# Reading a minibinder's interface with a DUF5318 domain-containing protein

The starting design was a 93-residue minibinder that laid two helices against its target, a DUF5318 domain-containing protein. All structures and binding effects described here were predicted, not measured.

Target sequence: MRIQRQVVDYALQRRSVLAEVYAGRTGVSEVCDANPYLLRAAKFHGKGSDVVCPICRKEQLTLVSWVFGEKLGPVNGSARTAEELVRLAASREEFSVHVVEVCRTCSWNHLVQSYVLGAVPAPKRRRSTGSQGPSRRTATE

Starting binder sequence: SLAKERRLDRLIDQLEDHIEIQAPLLKFVGKFIKMIEKKIANGEVTEENLDKLEFGRMIFNQILKIRKFNKKALARTEKELKEAIKARKAANS

Modelled complex:
Amino acid sequence: MRIQRQVVDYALQRRSVLAEVYAGRTGVSEVCDANPYLLRAAKFHGKGSDVVCPICRKEQLTLVSWVFGEKLGPVNGSARTAEELVRLAASREEFSVHVVEVCRTCSWNHLVQSYVLGAVPAPKRRRSTGSQGPSRRTATE
Amino acid sequence: SLAKERRLDRLIDQLEDHIEIQAPLLKFVGKFIKMIEKKIANGEVTEENLDKLEFGRMIFNQILKIRKFNKKALARTEKELKEAIKARKAANS
Repeated sequence: MRIQRQVVDYALQRRSVLAEVYAGRTGVSEVCDANPYLLRAAKFHGKGSDVVCPICRKEQLTLVSWVFGEKLGPVNGSARTAEELVRLAASREEFSVHVVEVCRTCSWNHLVQSYVLGAVPAPKRRRSTGSQGPSRRTATE
Repeated sequence: SLAKERRLDRLIDQLEDHIEIQAPLLKFVGKFIKMIEKKIANGEVTEENLDKLEFGRMIFNQILKIRKFNKKALARTEKELKEAIKARKAANS
């Protein structure tokens, strides 16, 4: 059974934005605009990555995971570590996770991925692993 | 060619899936934005709430932008597939 559902990947949009910056059609200041909330979260809740900042190339990007869901109470709209996400994934209610990359040197930032956690129907009879299967549909004819 | 038609068909499936799964993501973030907007309207104008609102709106707008892009790409790809099928059938007549 997979933990992450409804995964959205932002790699194409990221590539498009960078192409505009490299071509000079978009200014660096327009994309290196991480706000203080993100920068503070990167310091306290961020996880290192292997990806070098595509703008300044002076550091590897920090990943910050944000959660949204009405039933999360005070946690709603906050940055969480991977360990905290594992605990939240046991939630009976669905919530979304949004991974943002940020350069703490030049303030480049971009969405990396979004997905849904929580409220997974419990595997009733045994542990599940590997790929998920959607509902089976019988071929007619 | 049939290879082109299969490639276009796979792309259509991917775009449809992405468009469908983006709706609940917008819902979760949108409800958070509304909650913070209500707090601010009720007088809770704090640096934290303003920062949260700006950040939530940034995430929401990025998801919305790629969803709009995917819808446009879907329509274009569906047209390309229809044209490829028409061309193949004309060549086979």

On binder helix 1, I21 and L25 lay against target V8, while F28, V29 and F32 gathered around F68 on a target strand. On helix 2, F55 met target Y37, L38 and W66, and I59, Q62 and I66 extended the interface across the target's strands toward its Y10 and Q13.

## V29->N and F32->L

Both original helix 1 residues touched target F68, with V29 also reaching target H98, and F32 target N76 and G77. Think of this pair as a large downgrade to predicted binding. No reliable pose emerged. Weaker hydrophobic cover over F68 was a plausible cause, though neither edit was tested alone.

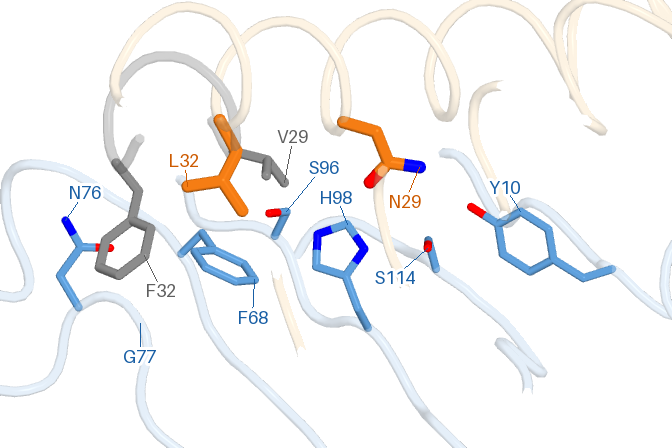
F32->L and V29->N, overlaid on the earlier pose near target F68, N76 and H98, with old side chains gray, new ones orange and target residues blue. Dashes in these pictures mark polar contacts in a single prediction; the text follows the consensus of the predictions, so the two can differ.

## K31->V and F55->K

Binder K31 formed a salt bridge with target E70, and F55 rested against target Y37, L38 and W66. Against the target, this variant was predicted to perform far worse than the start. It could not be placed with confidence. Losing the salt bridge, putting a charge into a hydrophobic patch, or both may have been responsible.

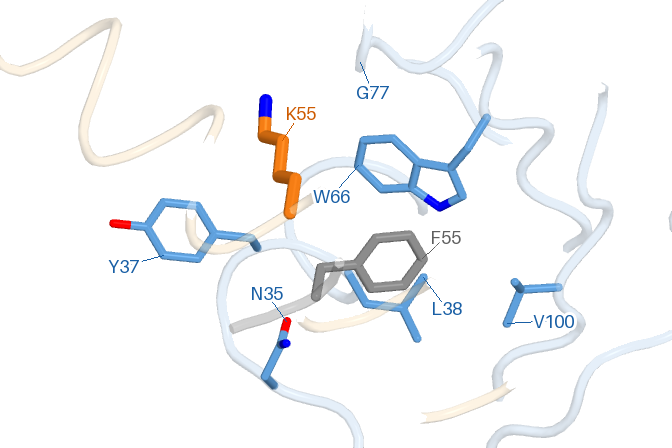
F55->K beside target Y37, L38 and W66.

## F28->E

On helix 1, F28 lay across target F68, G69, E94, F95 and S96. Bottom line on F28->E: improved predicted binding, making this the best design so far. Glutamate still touched F68 and G69 and made a hydrogen bond to S96, suggesting that the site suited a polar partner. Contacts also shifted elsewhere, with binder H18 reaching target V8 and D9.

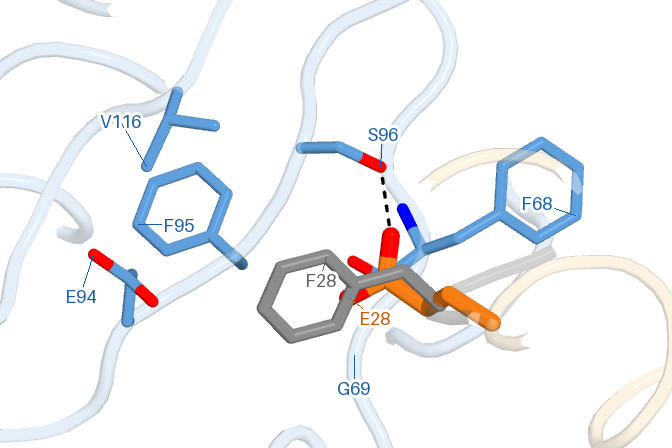
F28->E beside target F68, G69 and S96.

## E28->Q and I66->G

Binder E28 bonded to target S96, while I66 on helix 2 touched target Y10 and Q13. Think of these edits as a predicted upgrade, and both were carried forward. Q28 kept the S96 bond and added one to the target's F68 backbone, as an amide can donate hydrogen bonds as well as accept them. G66 scarcely reached the target. Either edit could have supplied the gain.

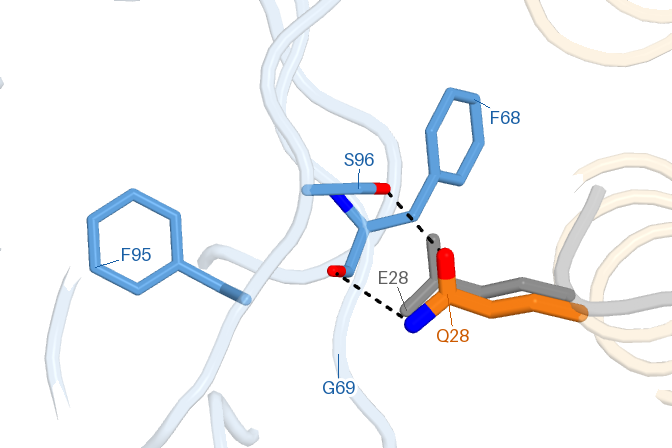
E28->Q beside target F68 and S96.

## H18->Y and G56->A

H18 on helix 1 touched target V8 and bonded to the D9 backbone, while G56 on helix 2 only grazed target F68. The variant's computed performance was on par with the best design so far, so it was set aside. Y18 lay against V8 and D9, and A56 met F68. Added packing may have offset the lost hydrogen bond.

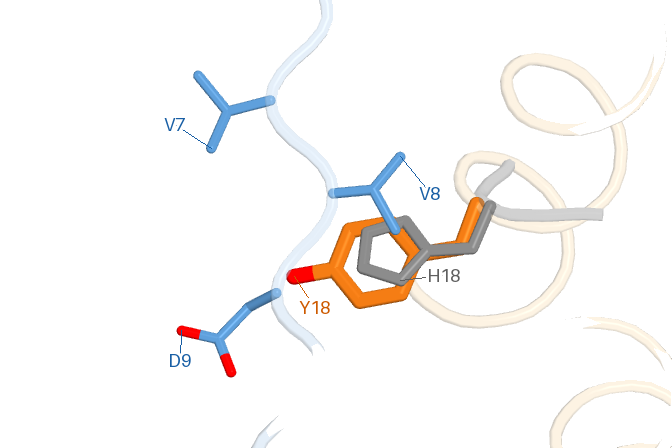
H18->Y beside target V7, V8 and D9.

## Q62->L and G66->Q

Binder Q62 bonded to target N109 and the L111 backbone, while G66 made little contact. Bottom line on this pair: predicted binding was essentially unaffected, and neither edit was kept. L62 touched L111 without either bond, whereas Q66 met target Y10 and Q13 and bonded to H110. The losses and gains possibly cancelled.

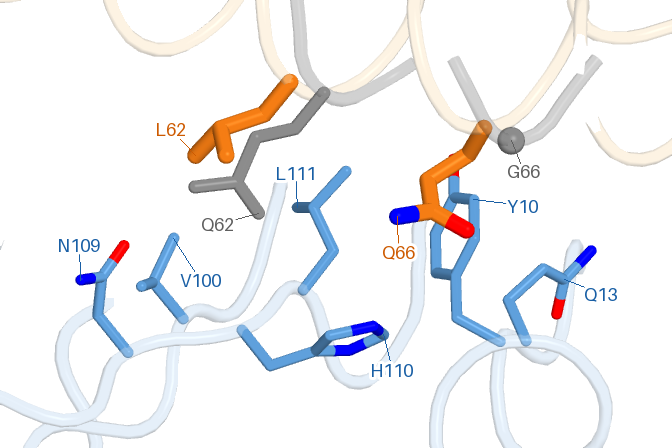
Q62->L and G66->Q near target Y10, Q13, N109, H110 and L111.

## H18->K and Q22->F

H18 and Q22, a turn apart on helix 1, both touched target V8. Think of the combination as a large predicted downgrade. K18 hardly reached V8 and lacked histidine's bond to the target's D9 backbone, while F22 lay against target V8 and Y10. Binder Q28 also lost its bond to target F68, suggesting that the disturbance spread along the helix.

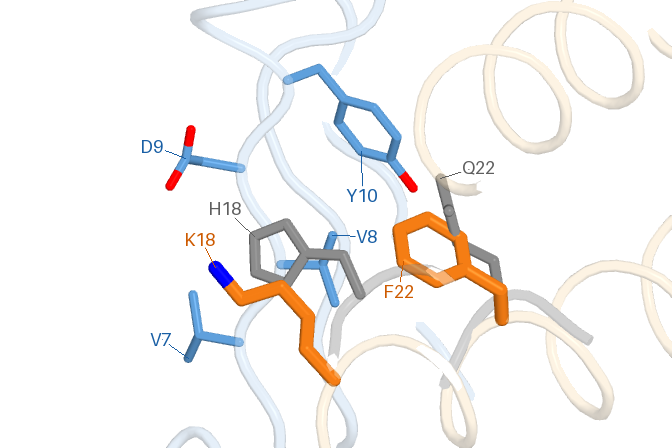
Q22->F and H18->K near target V8, D9 and Y10.

## F32->Y and K52->H

Binder F32 touched target F68, N76 and G77, and K52 on helix 2 bonded to the target's loop backbone at P74 and N76. In the model, this variant performed on par with the best design so far and was not kept. Y32 preserved the ring's contacts, while H52 bonded to target Y37 instead, perhaps compensating for leaving the loop.

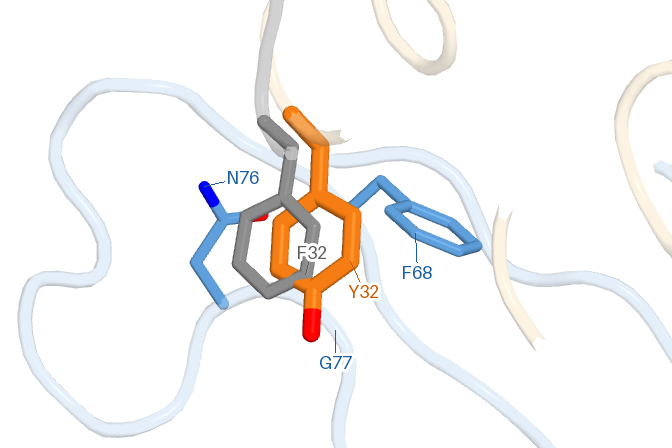
F32->Y beside target F68, N76 and G77.

## F32->H

This edit replaced the same ring beside target F68, N76 and G77. Bottom line on F32->H: little change in predicted binding, so F32 stayed. Histidine kept those partners and added a hydrogen bond to N76. As with tyrosine, a flat ring seemed sufficient here.

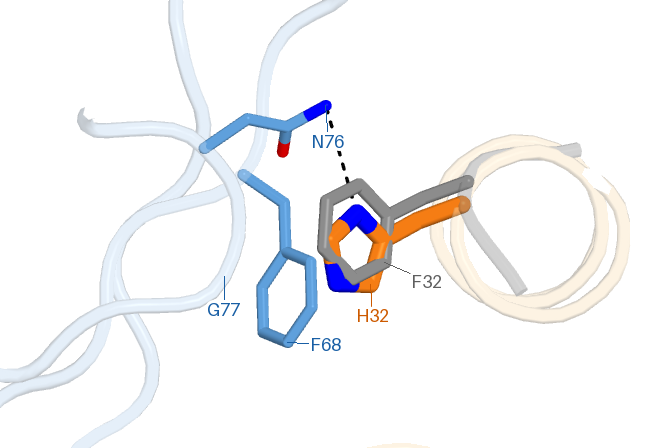
F32->H beside target F68, N76 and G77.

## Q22->F

Binder Q22, next to target V8, was now changed alone. Think of Q22->F as a large downgrade to modelled binding, even without H18->K. The ring touched target V8 and Y10, but the pose shifted and binder H18 lost its hold on target V8 and D9. The bulky ring probably could not fit without displacing its neighbours.

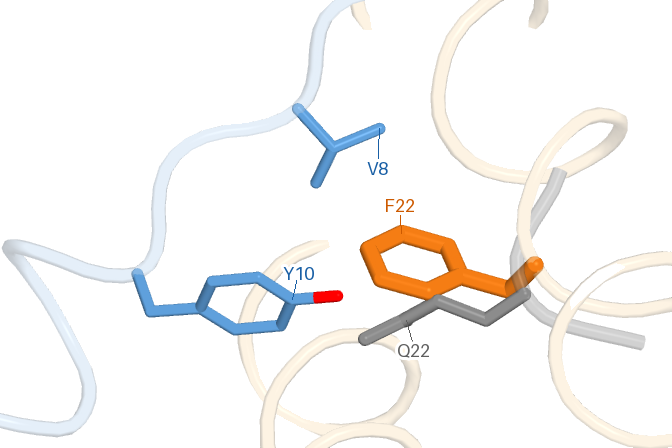
Q22->F beside target V8 and Y10.

## I59->G

On helix 2, I59 sat against target strand residues W66, F68 and H98. Against the target, the glycine variant was predicted to roughly match the best design so far, and was not adopted. G59 made no consistent contact. The contacts did not explain why losing this packing cost so little.

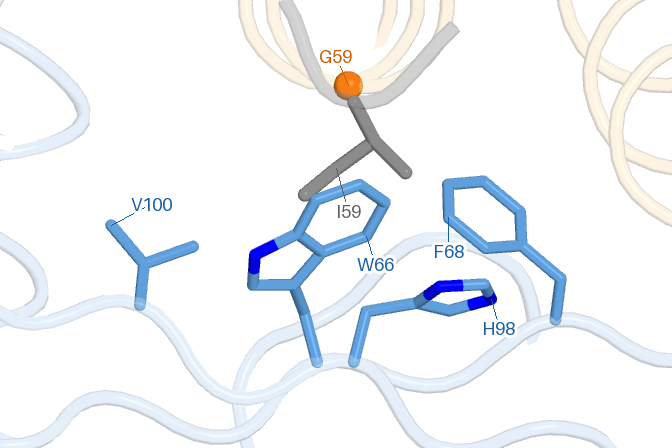
I59->G near target W66, F68 and H98.

## L11->F

L11, early in helix 1, only brushed target L12. Bottom line on L11->F: predicted binding stayed about the same, so leucine remained. Phenylalanine did settle against L12, but that contact was perhaps too peripheral to matter.

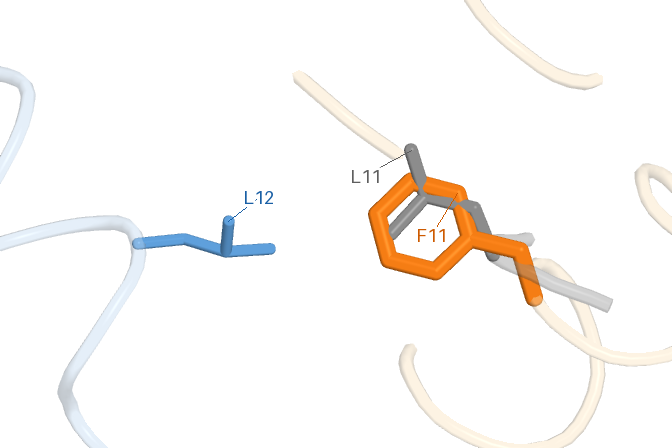
L11->F beside target L12.

## I59->R

Here a charged residue replaced the isoleucine facing target W66, F68 and H98. Think of I59->R as neutral for predicted binding, and it was not retained. The pose shifted, with arginine touching target V100 and bonding to N109. Together with the glycine result, this suggested a tolerant position.

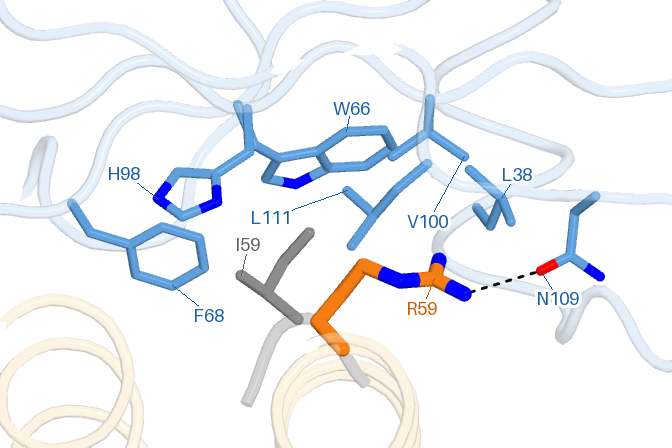
I59->R near target W66, F68, V100 and N109.

## H18->Y and Q28->E

Binder H18 and Q28 bonded to the target backbone at D9 and F68, respectively. The variant was computed to perform on par with the best design so far, which stayed unchanged. Both backbone bonds disappeared, but Y18 touched target V8 and D9, and E28 still bonded to target S96. That bond, shared by glutamate and glutamine, may have mattered more than the one to F68.

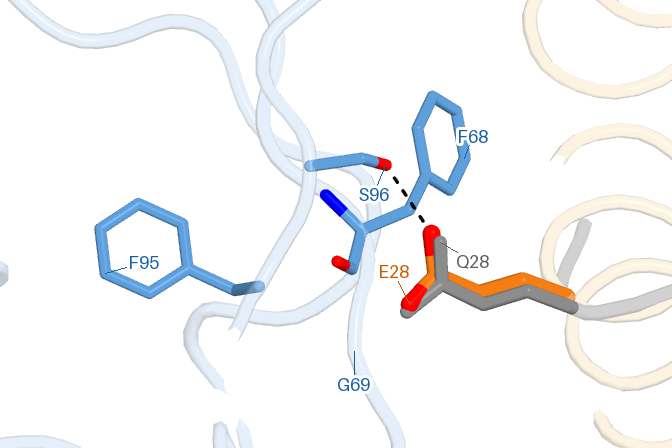
Q28->E beside target F68, G69 and S96.

## Q62->K

On helix 2, Q62 touched target L111 and bonded to its backbone and to target N109. Bottom line on Q62->K: improved predicted binding, and the edit was carried forward. Lysine gave up the backbone bond but kept the other contacts and reached target V100. Binder F55 and I63 also gained contacts with target A41 and H98, respectively. Lysine's long hydrocarbon stem likely suited the hydrophobic strand residues while its tip satisfied N109.

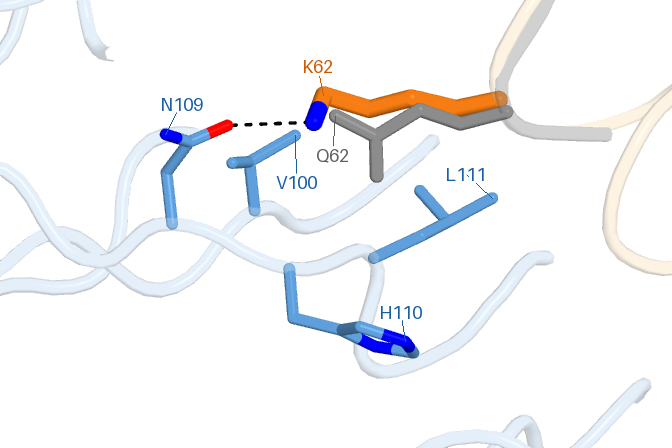
Q62->K beside target V100, N109 and L111.

## H18->M and G66->Y

Binder H18 held target V8 and D9, while G66 only skimmed target Y10 and Q13. Think of this pair as a predicted downgrade. M18 kept V8 but lost the D9 bond. Y66 touched target Y10, Q13, H110 and L111 and bonded to H110, yet binder Q22 lost its bond to Y10 and K62 left target V100. Crowding by tyrosine or the loss of histidine could each have contributed.

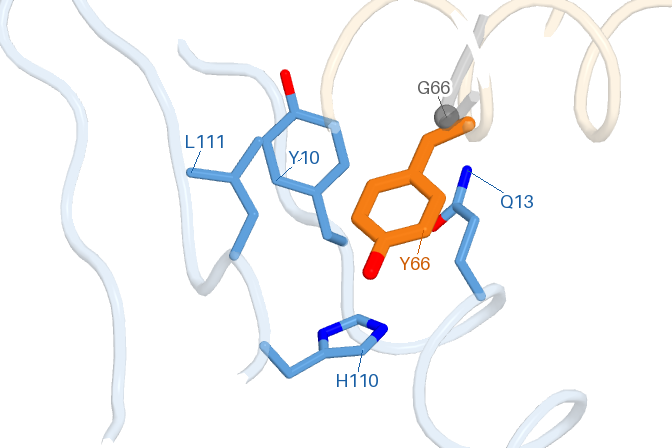
G66->Y near target Y10, Q13, H110 and L111.

## The final design

The best design overall carried F28->Q, Q62->K and I66->G. It was predicted to bind far better than the start, with a confidently modelled interface.

Final binder sequence: SLAKERRLDRLIDQLEDHIEIQAPLLKQVGKFIKMIEKKIANGEVTEENLDKLEFGRMIFNKILKGRKFNKKALARTEKELKEAIKARKAANS

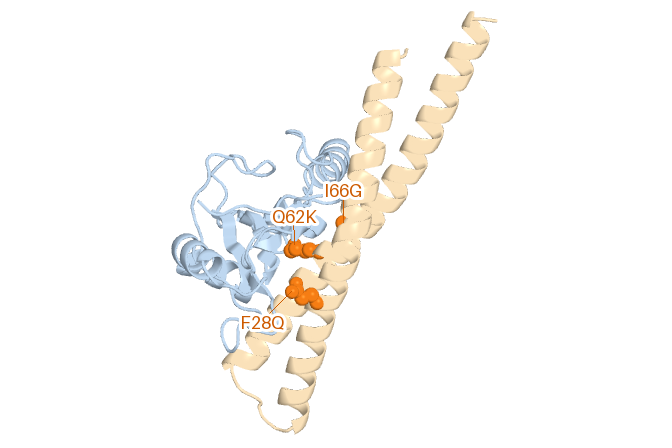
The final complex, with the target pale blue, the binder pale orange and side chains that differ from the start as orange spheres.

## What this target wants from a binder

The predictions favored hydrophobic cover over the target's aromatic residues: binder V29 and a ring at 32 against target F68, and binder F55 against target Y37 and W66, with K31 paired to target E70. The case for keeping these came from paired edits, so their individual weights remained uncertain.

Around that core, they favored a polar residue at binder position 28, glutamine or glutamate, able to bond to target S96, and lysine at 62 to span target V100, L111 and N109. Binder positions 11 and 59 tolerated the replacements tried, and 66 needed no side chain.

The clearest thing to avoid was phenylalanine in place of binder Q22. The predictions also disfavored asparagine at 29 with leucine at 32, valine at 31 with lysine at 55, and methionine at 18 with tyrosine at 66.